Target, a DUF3168 domain-containing protein from Paracoccus: MAHYRSTFRAAVRGALSADPHFLGVDVLKIWPGSIDDTALPVIGVLTPQEPSQRDSQTSVTRLTLLQVALRRKGGEGIEDQLDEDSHRIEAQVLTALRSPEVAVTLEDTSIVSHSQSRAYVGTLVMSFRVQTWQPEPTLS

Starting design, an 84-residue minibinder: SSSSSSSSSRRAFREYLRLQKQLVEADPDDQESVAARMYRLIIDNADHFDVDTLEDMLAFLSFMGLGGSDLAARAREVWRRRAQ

The site centred on target strands carrying Val42, Leu46, Leu65, Gln67, Ala69 and Val125. Around them lay the target's Trp31–Ile35 and Thr47–Gln49 loops and the helical residues Arg5 and Arg9. The binder engaged mainly through helices 1 and 3.

All structures and effects on binding here came from computation, not experiment. Each mutant was built on and compared with the best design so far, called the reference.

## Mutant 1: P28G

Binder Pro28, in helix 2, rested against target His114. Replacing it with glycine was predicted to be harmful, so proline stayed. Gly28 made no lasting contact, and binder Phe60 and Gly65 lost contacts too. The proline ring probably supplied both packing surface and backbone rigidity.

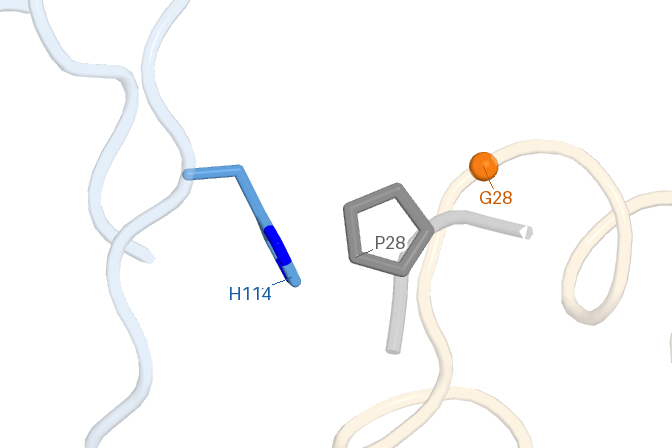
P28G beside target His114, with the old side chain gray, the new one orange and target residues blue. These views use one predicted model apiece and draw its polar contacts as dashes; the text goes by what most predictions agree on, which may be fewer bonds.

## Mutant 2: M64D

Met64, in binder helix 3, packed against target Thr123. Aspartate was predicted to be strongly deleterious and was discarded. The mutant could not be placed reliably, leaving its contacts unknown. Burying a charge in place of a flexible, nonpolar side chain may have been costly.

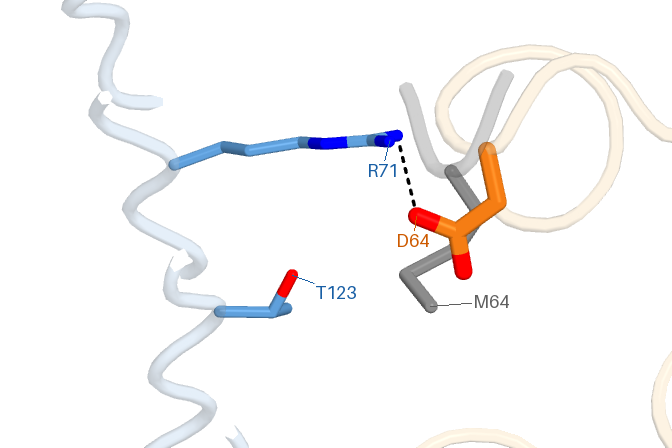
M64D with target Arg71 and Thr123.

## Mutant 3: Q20H

In helix 1, binder Gln20 hydrogen-bonded to target Gln67. The prediction for histidine was very harmful, and the reference stood. No trustworthy binding geometry emerged, so it is only a guess that the shorter, stiffer side chain could not reproduce that bond.

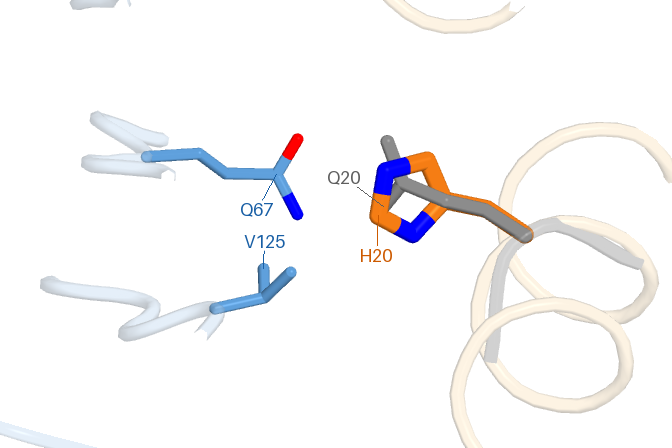
Q20H laid onto the reference's pose, with target Gln67 and Val125.

## Mutant 4: K21F

Binder Lys21, also in helix 1, formed a salt bridge with target Asp108. Phenylalanine was predicted to be highly deleterious and was dropped. The binding mode was again uncertain, but an aromatic ring cannot form a salt bridge, a plausible source of the penalty.

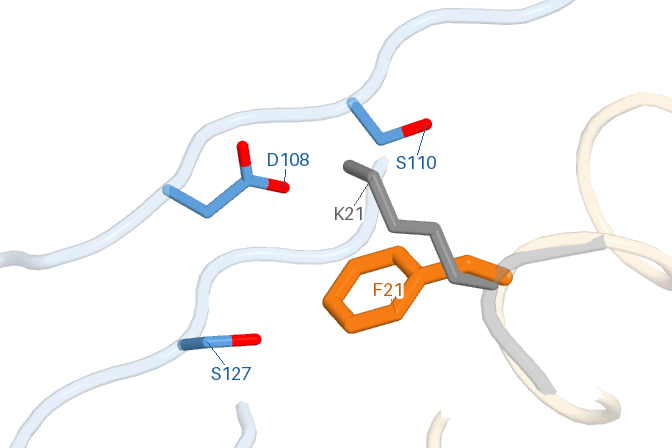
K21F with target Asp108, Ser110 and Ser127.

## Mutant 5: F63L

Phe63, in binder helix 3, lay against target Val42, Ile43, Ala69, Leu70 and Arg71, and its backbone hydrogen-bonded to that arginine. Leucine was predicted to be strongly beneficial, and this mutant became the reference.

Leu63 kept the backbone bond and packed against target Trp31, Val42, Ala69 and Arg71. Along the helix, binder Thr53 gained a hydrogen bond to the target's Gln49 backbone, binder Asp56 paired with target Arg9, and binder Phe60 reached target Ala69. The smaller hydrophobic side chain may have let the whole helix seat better.

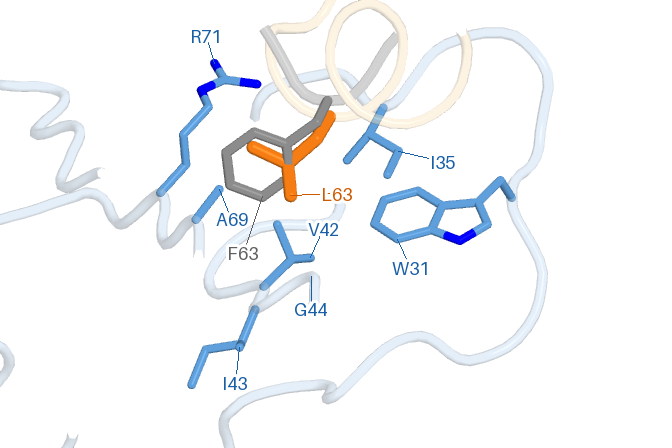
F63L among target Trp31, Val42, Ile43, Ala69 and Arg71.

## Mutant 6: S62Q

Binder Ser62, in helix 3, hydrogen-bonded to the backbone of target Gly33 and shared a backbone-to-backbone bond with target Ile35. Glutamine was predicted to be harmful and was not kept. It preserved both bonds and added packing on Gly33, while binder Thr53 switched its hydrogen bond from target Gln49 to Pro48. These contacts offered no clear explanation.

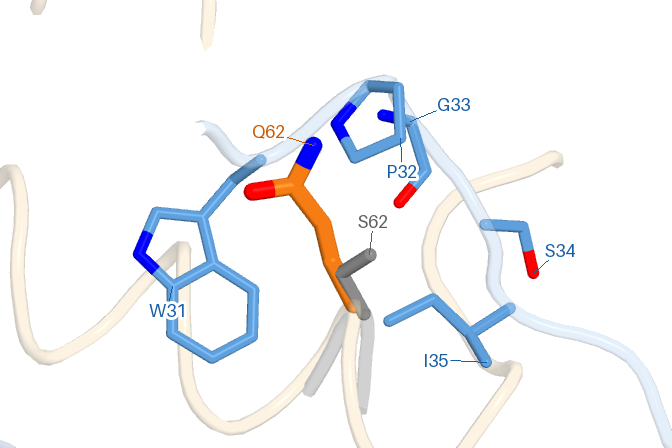
S62Q beside the target loop from Trp31 to Ile35.

## Mutant 7: T53W

Early in helix 3, binder Thr53 touched target Pro48 and bonded to the backbone of target Gln49. Tryptophan was predicted to be deleterious, leaving the reference unchanged. Its ring covered target Pro48, Gln49 and Glu50, but the hydrogen bond disappeared. Extra bulk apparently could not replace a polar contact.

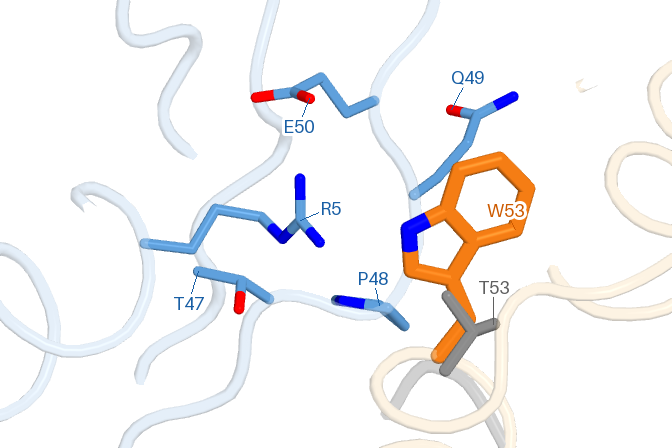
T53W with target Arg5, Pro48, Gln49 and Glu50.

## Mutant 8: A59W

Ala59, midway along binder helix 3, packed against target Trp31. This mutation was predicted to be very harmful and was rejected. Trp59 reached target Ile30 as well as Trp31, but binder Asp50 lost its salt bridge to target Arg5, and binder Thr53 let go of target Pro48 and Gln49. The large ring probably levered the start of the helix away.

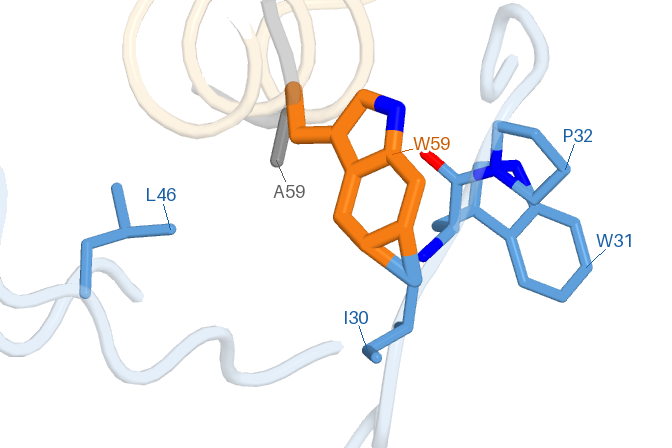
A59W with target Ile30, Trp31, Pro32 and Leu46.

## Mutant 9: F60Y

Binder Phe60, in helix 3, sat on target Leu46, Ala69 and Val125. Adding a hydroxyl was predicted to be strongly deleterious, so phenylalanine remained. Tyr60 had the same partners, but binder Val24, Thr53 and Asp56 lost interactions with target Val125, Gln49 and Arg9, respectively. A polar group likely fitted poorly on this nonpolar patch.

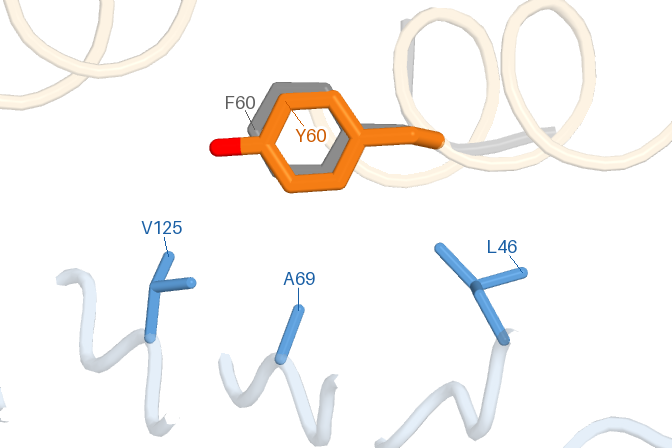
F60Y over target Leu46, Ala69 and Val125.

## Mutant 10: D56N

Asp56, in binder helix 3, formed a salt bridge with target Arg9, packed against target Leu46 and Pro48, and bonded to the target's Thr47 backbone. Asparagine was predicted to be helpful and joined F63L in the reference.

Asn56 gave up the salt bridge but kept the backbone bond, nestling against target Arg9, Leu46, Thr47 and Pro48. Binder Tyr16 gained packing on target Pro48, and binder Thr53 and Leu66 gained hydrogen bonds to target Arg5 and Ser34, respectively. Thr53 left target Gln49, however, and binder Phe60 left target Val125. An uncharged side chain may have been cheaper to bury here.

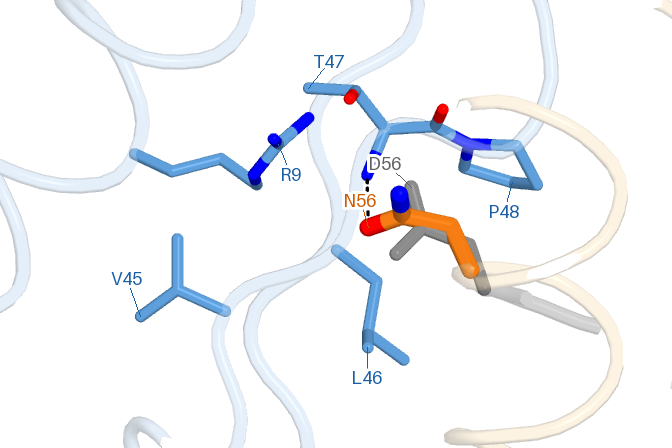
D56N with target Arg9, Leu46, Thr47 and Pro48.

## Mutant 11: L17M

Binder Leu17, in helix 1, contacted target Leu65. Methionine was predicted to be neutral and was not adopted. It kept that contact, although binder Tyr16 and Leu66 lost their new ones. Either hydrophobic side chain seemed adequate.

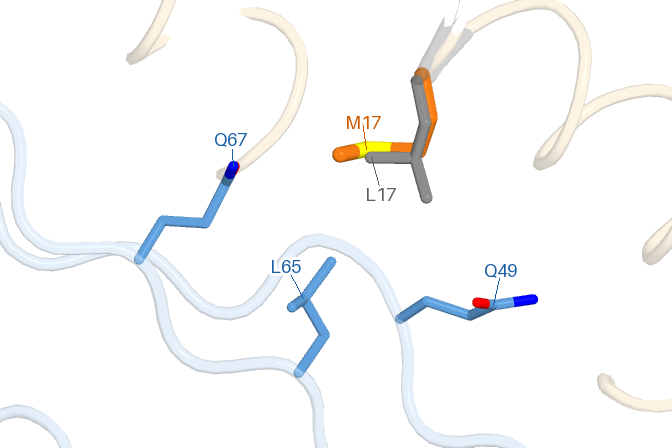
L17M near target Gln49, Leu65 and Gln67.

## Mutant 12: L66T

Binder Leu66, in the loop after helix 3, bonded through its backbone to target Ser34. Threonine was predicted to be harmless, with no gain to carry forward. Thr66 only grazed Ser34, while binder Trp79 picked up target Trp31, perhaps compensating.

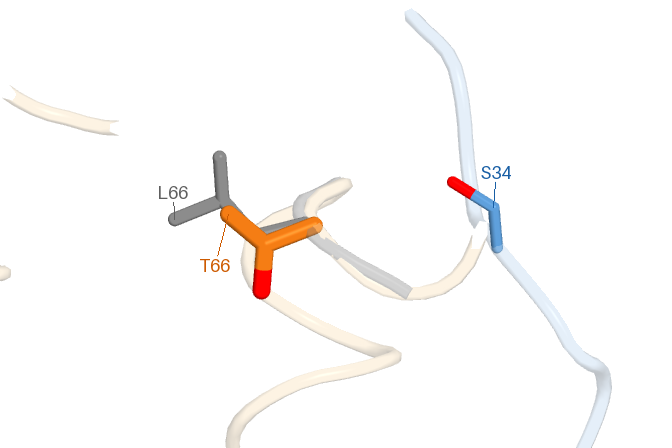
L66T beside target Ser34.

## Mutant 13: F60V

In the current reference, binder Phe60 packed against target Leu46. Valine was predicted to be severely harmful and was discarded. It still touched Leu46, and binder Leu63 gained target Gly44 and Leu46, but binder Phe13, Val24 and Asp52 lost packing. Together with F60Y, this suggested a need for a side chain both large and nonpolar.

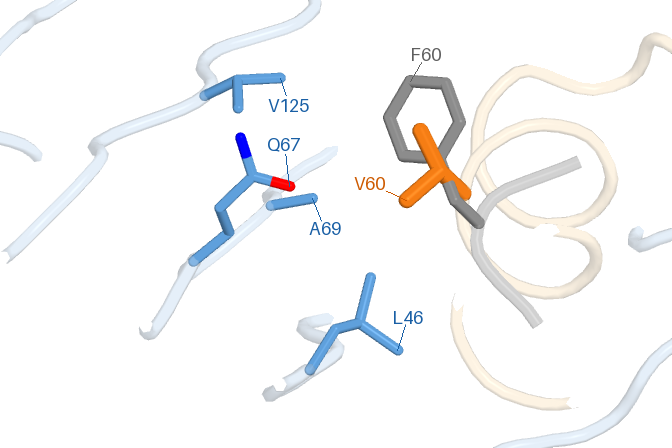
F60V with target Leu46, Gln67, Ala69 and Val125.

## Mutant 14: V24L

Val24, in binder helix 1, leaned on target Val112. The prediction for leucine was neutral, so valine stayed. Leu24 met target Val125 instead, and binder Ala26 and Leu66 lost backbone hydrogen bonds. The target strands apparently offered alternative hydrophobic footholds.

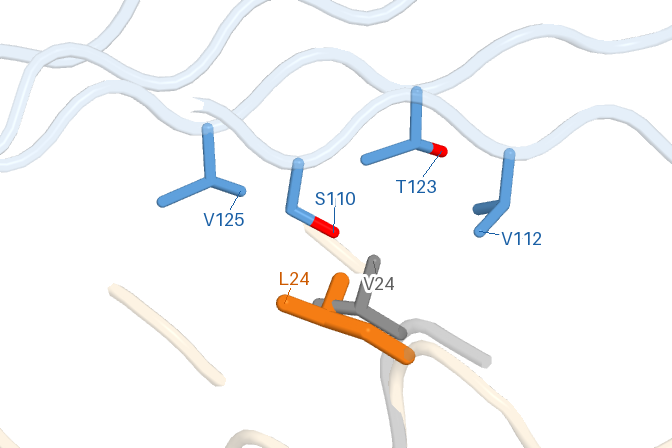
V24L with target Ser110, Val112, Thr123 and Val125.

## Mutant 15: T53E

Binder Thr53 now hydrogen-bonded to target Arg5 and touched target Pro48. Glutamate was predicted to be neutral and was not retained. It formed a salt bridge with target Arg5, packed against target Pro48 and Gln49, and bonded to the target's Glu50 backbone, while binder Tyr16 lost Pro48. That loss, or the cost of desolvating a charge, may have cancelled the gains.

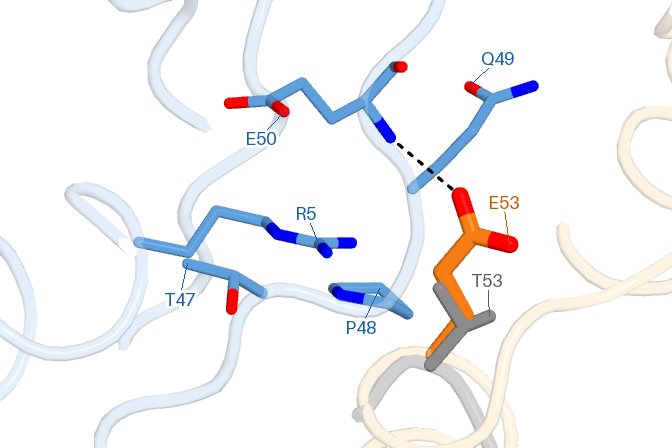
T53E with target Arg5, Pro48, Gln49 and Glu50.

## Mutant 16: N56S

Binder Asn56 bonded to the target's Thr47 backbone, amid target Arg9, Leu46 and Pro48. Shortening it to serine was predicted to be harmless but no better, and the reference held. Ser56 kept these contacts except Arg9, while binder Lys21 lost its salt bridge. An uncharged hydrogen-bonding group seemed to matter more than its length.

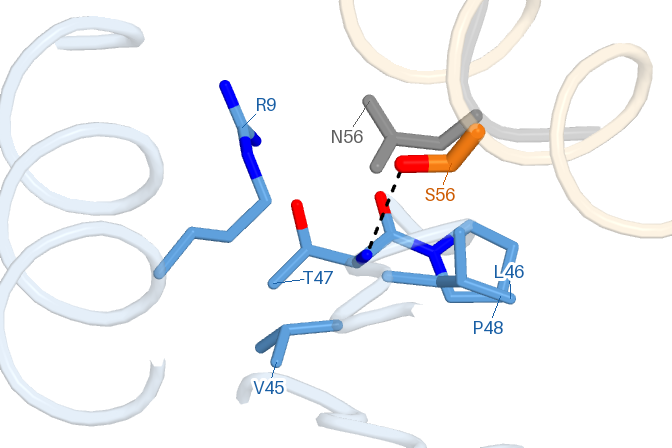
N56S with target Arg9, Leu46, Thr47 and Pro48.

## Mutant 17: D27G

Asp27, in the binder loop before helix 2, only brushed target His114. Glycine was predicted to be neutral and was left out. Its contact was equally marginal, suggesting that this side chain contributed little.

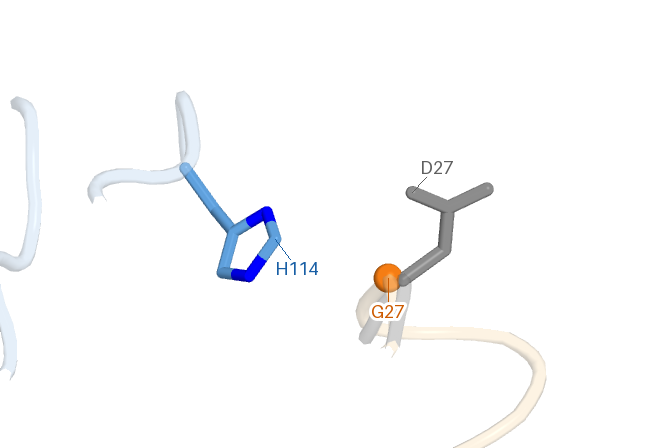
D27G near target His114.

## Mutant 18: Y16M

Binder Tyr16, in helix 1, packed against target Pro48. Methionine was predicted to be strongly deleterious and was rejected. Met16 found no stable partner, binder Phe13 also lost Pro48, and binder Gly65 and Leu66 lost their bonds to target Ser34. Since Tyr16's contact had also vanished in neutral mutants, its ring may have mattered more for supporting the binder's shape.

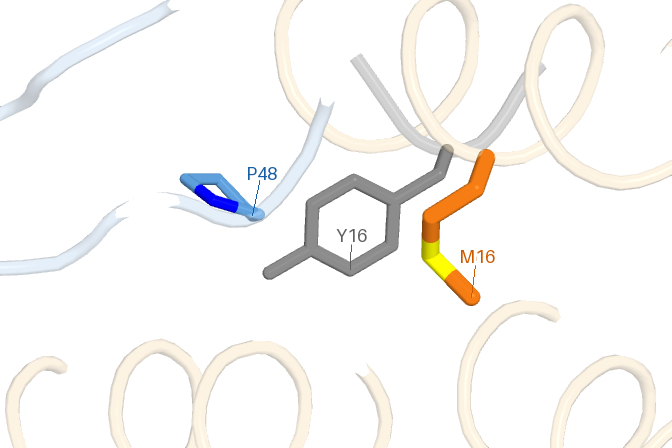
Y16M beside target Pro48.

## The resulting design

The best design was F63L+D56N, predicted to bind far better than the start, with a confidently modelled interface: SSSSSSSSSRRAFREYLRLQKQLVEADPDDQESVAARMYRLIIDNADHFDVDTLENMLAFLSLMGLGGSDLAARAREVWRRRAQ

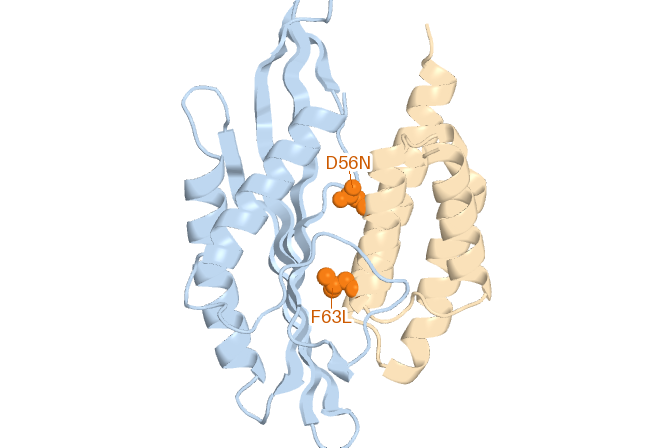
The final complex, with the target pale blue, the binder pale orange and the F63L+D56N side chains as orange spheres.

For this target, the predictions favored a closely fitted binder helix 3: small Ala59 against target Trp31, large nonpolar Phe60 on target Leu46, leucine rather than phenylalanine at 63, and Met64 by target Thr123. They preferred uncharged asparagine or serine at binder position 56 to bond with the target's Thr47 backbone, and serine at 62 beside target Gly33. Binder position 53 suited threonine or glutamate, both able to engage target Arg5.

Elsewhere in the binder, the predictions favored keeping aromatic Tyr16 and rigid Pro28, along with Gln20 and Lys21 opposite target Gln67 and Asp108. Binder positions 17 and 24 tolerated similar hydrophobic residues, and loop positions 27 and 66 also accepted change. The changes to avoid were tryptophan at 53 or 59, negative charge at 56 or 64, and a smaller or more polar residue at 60.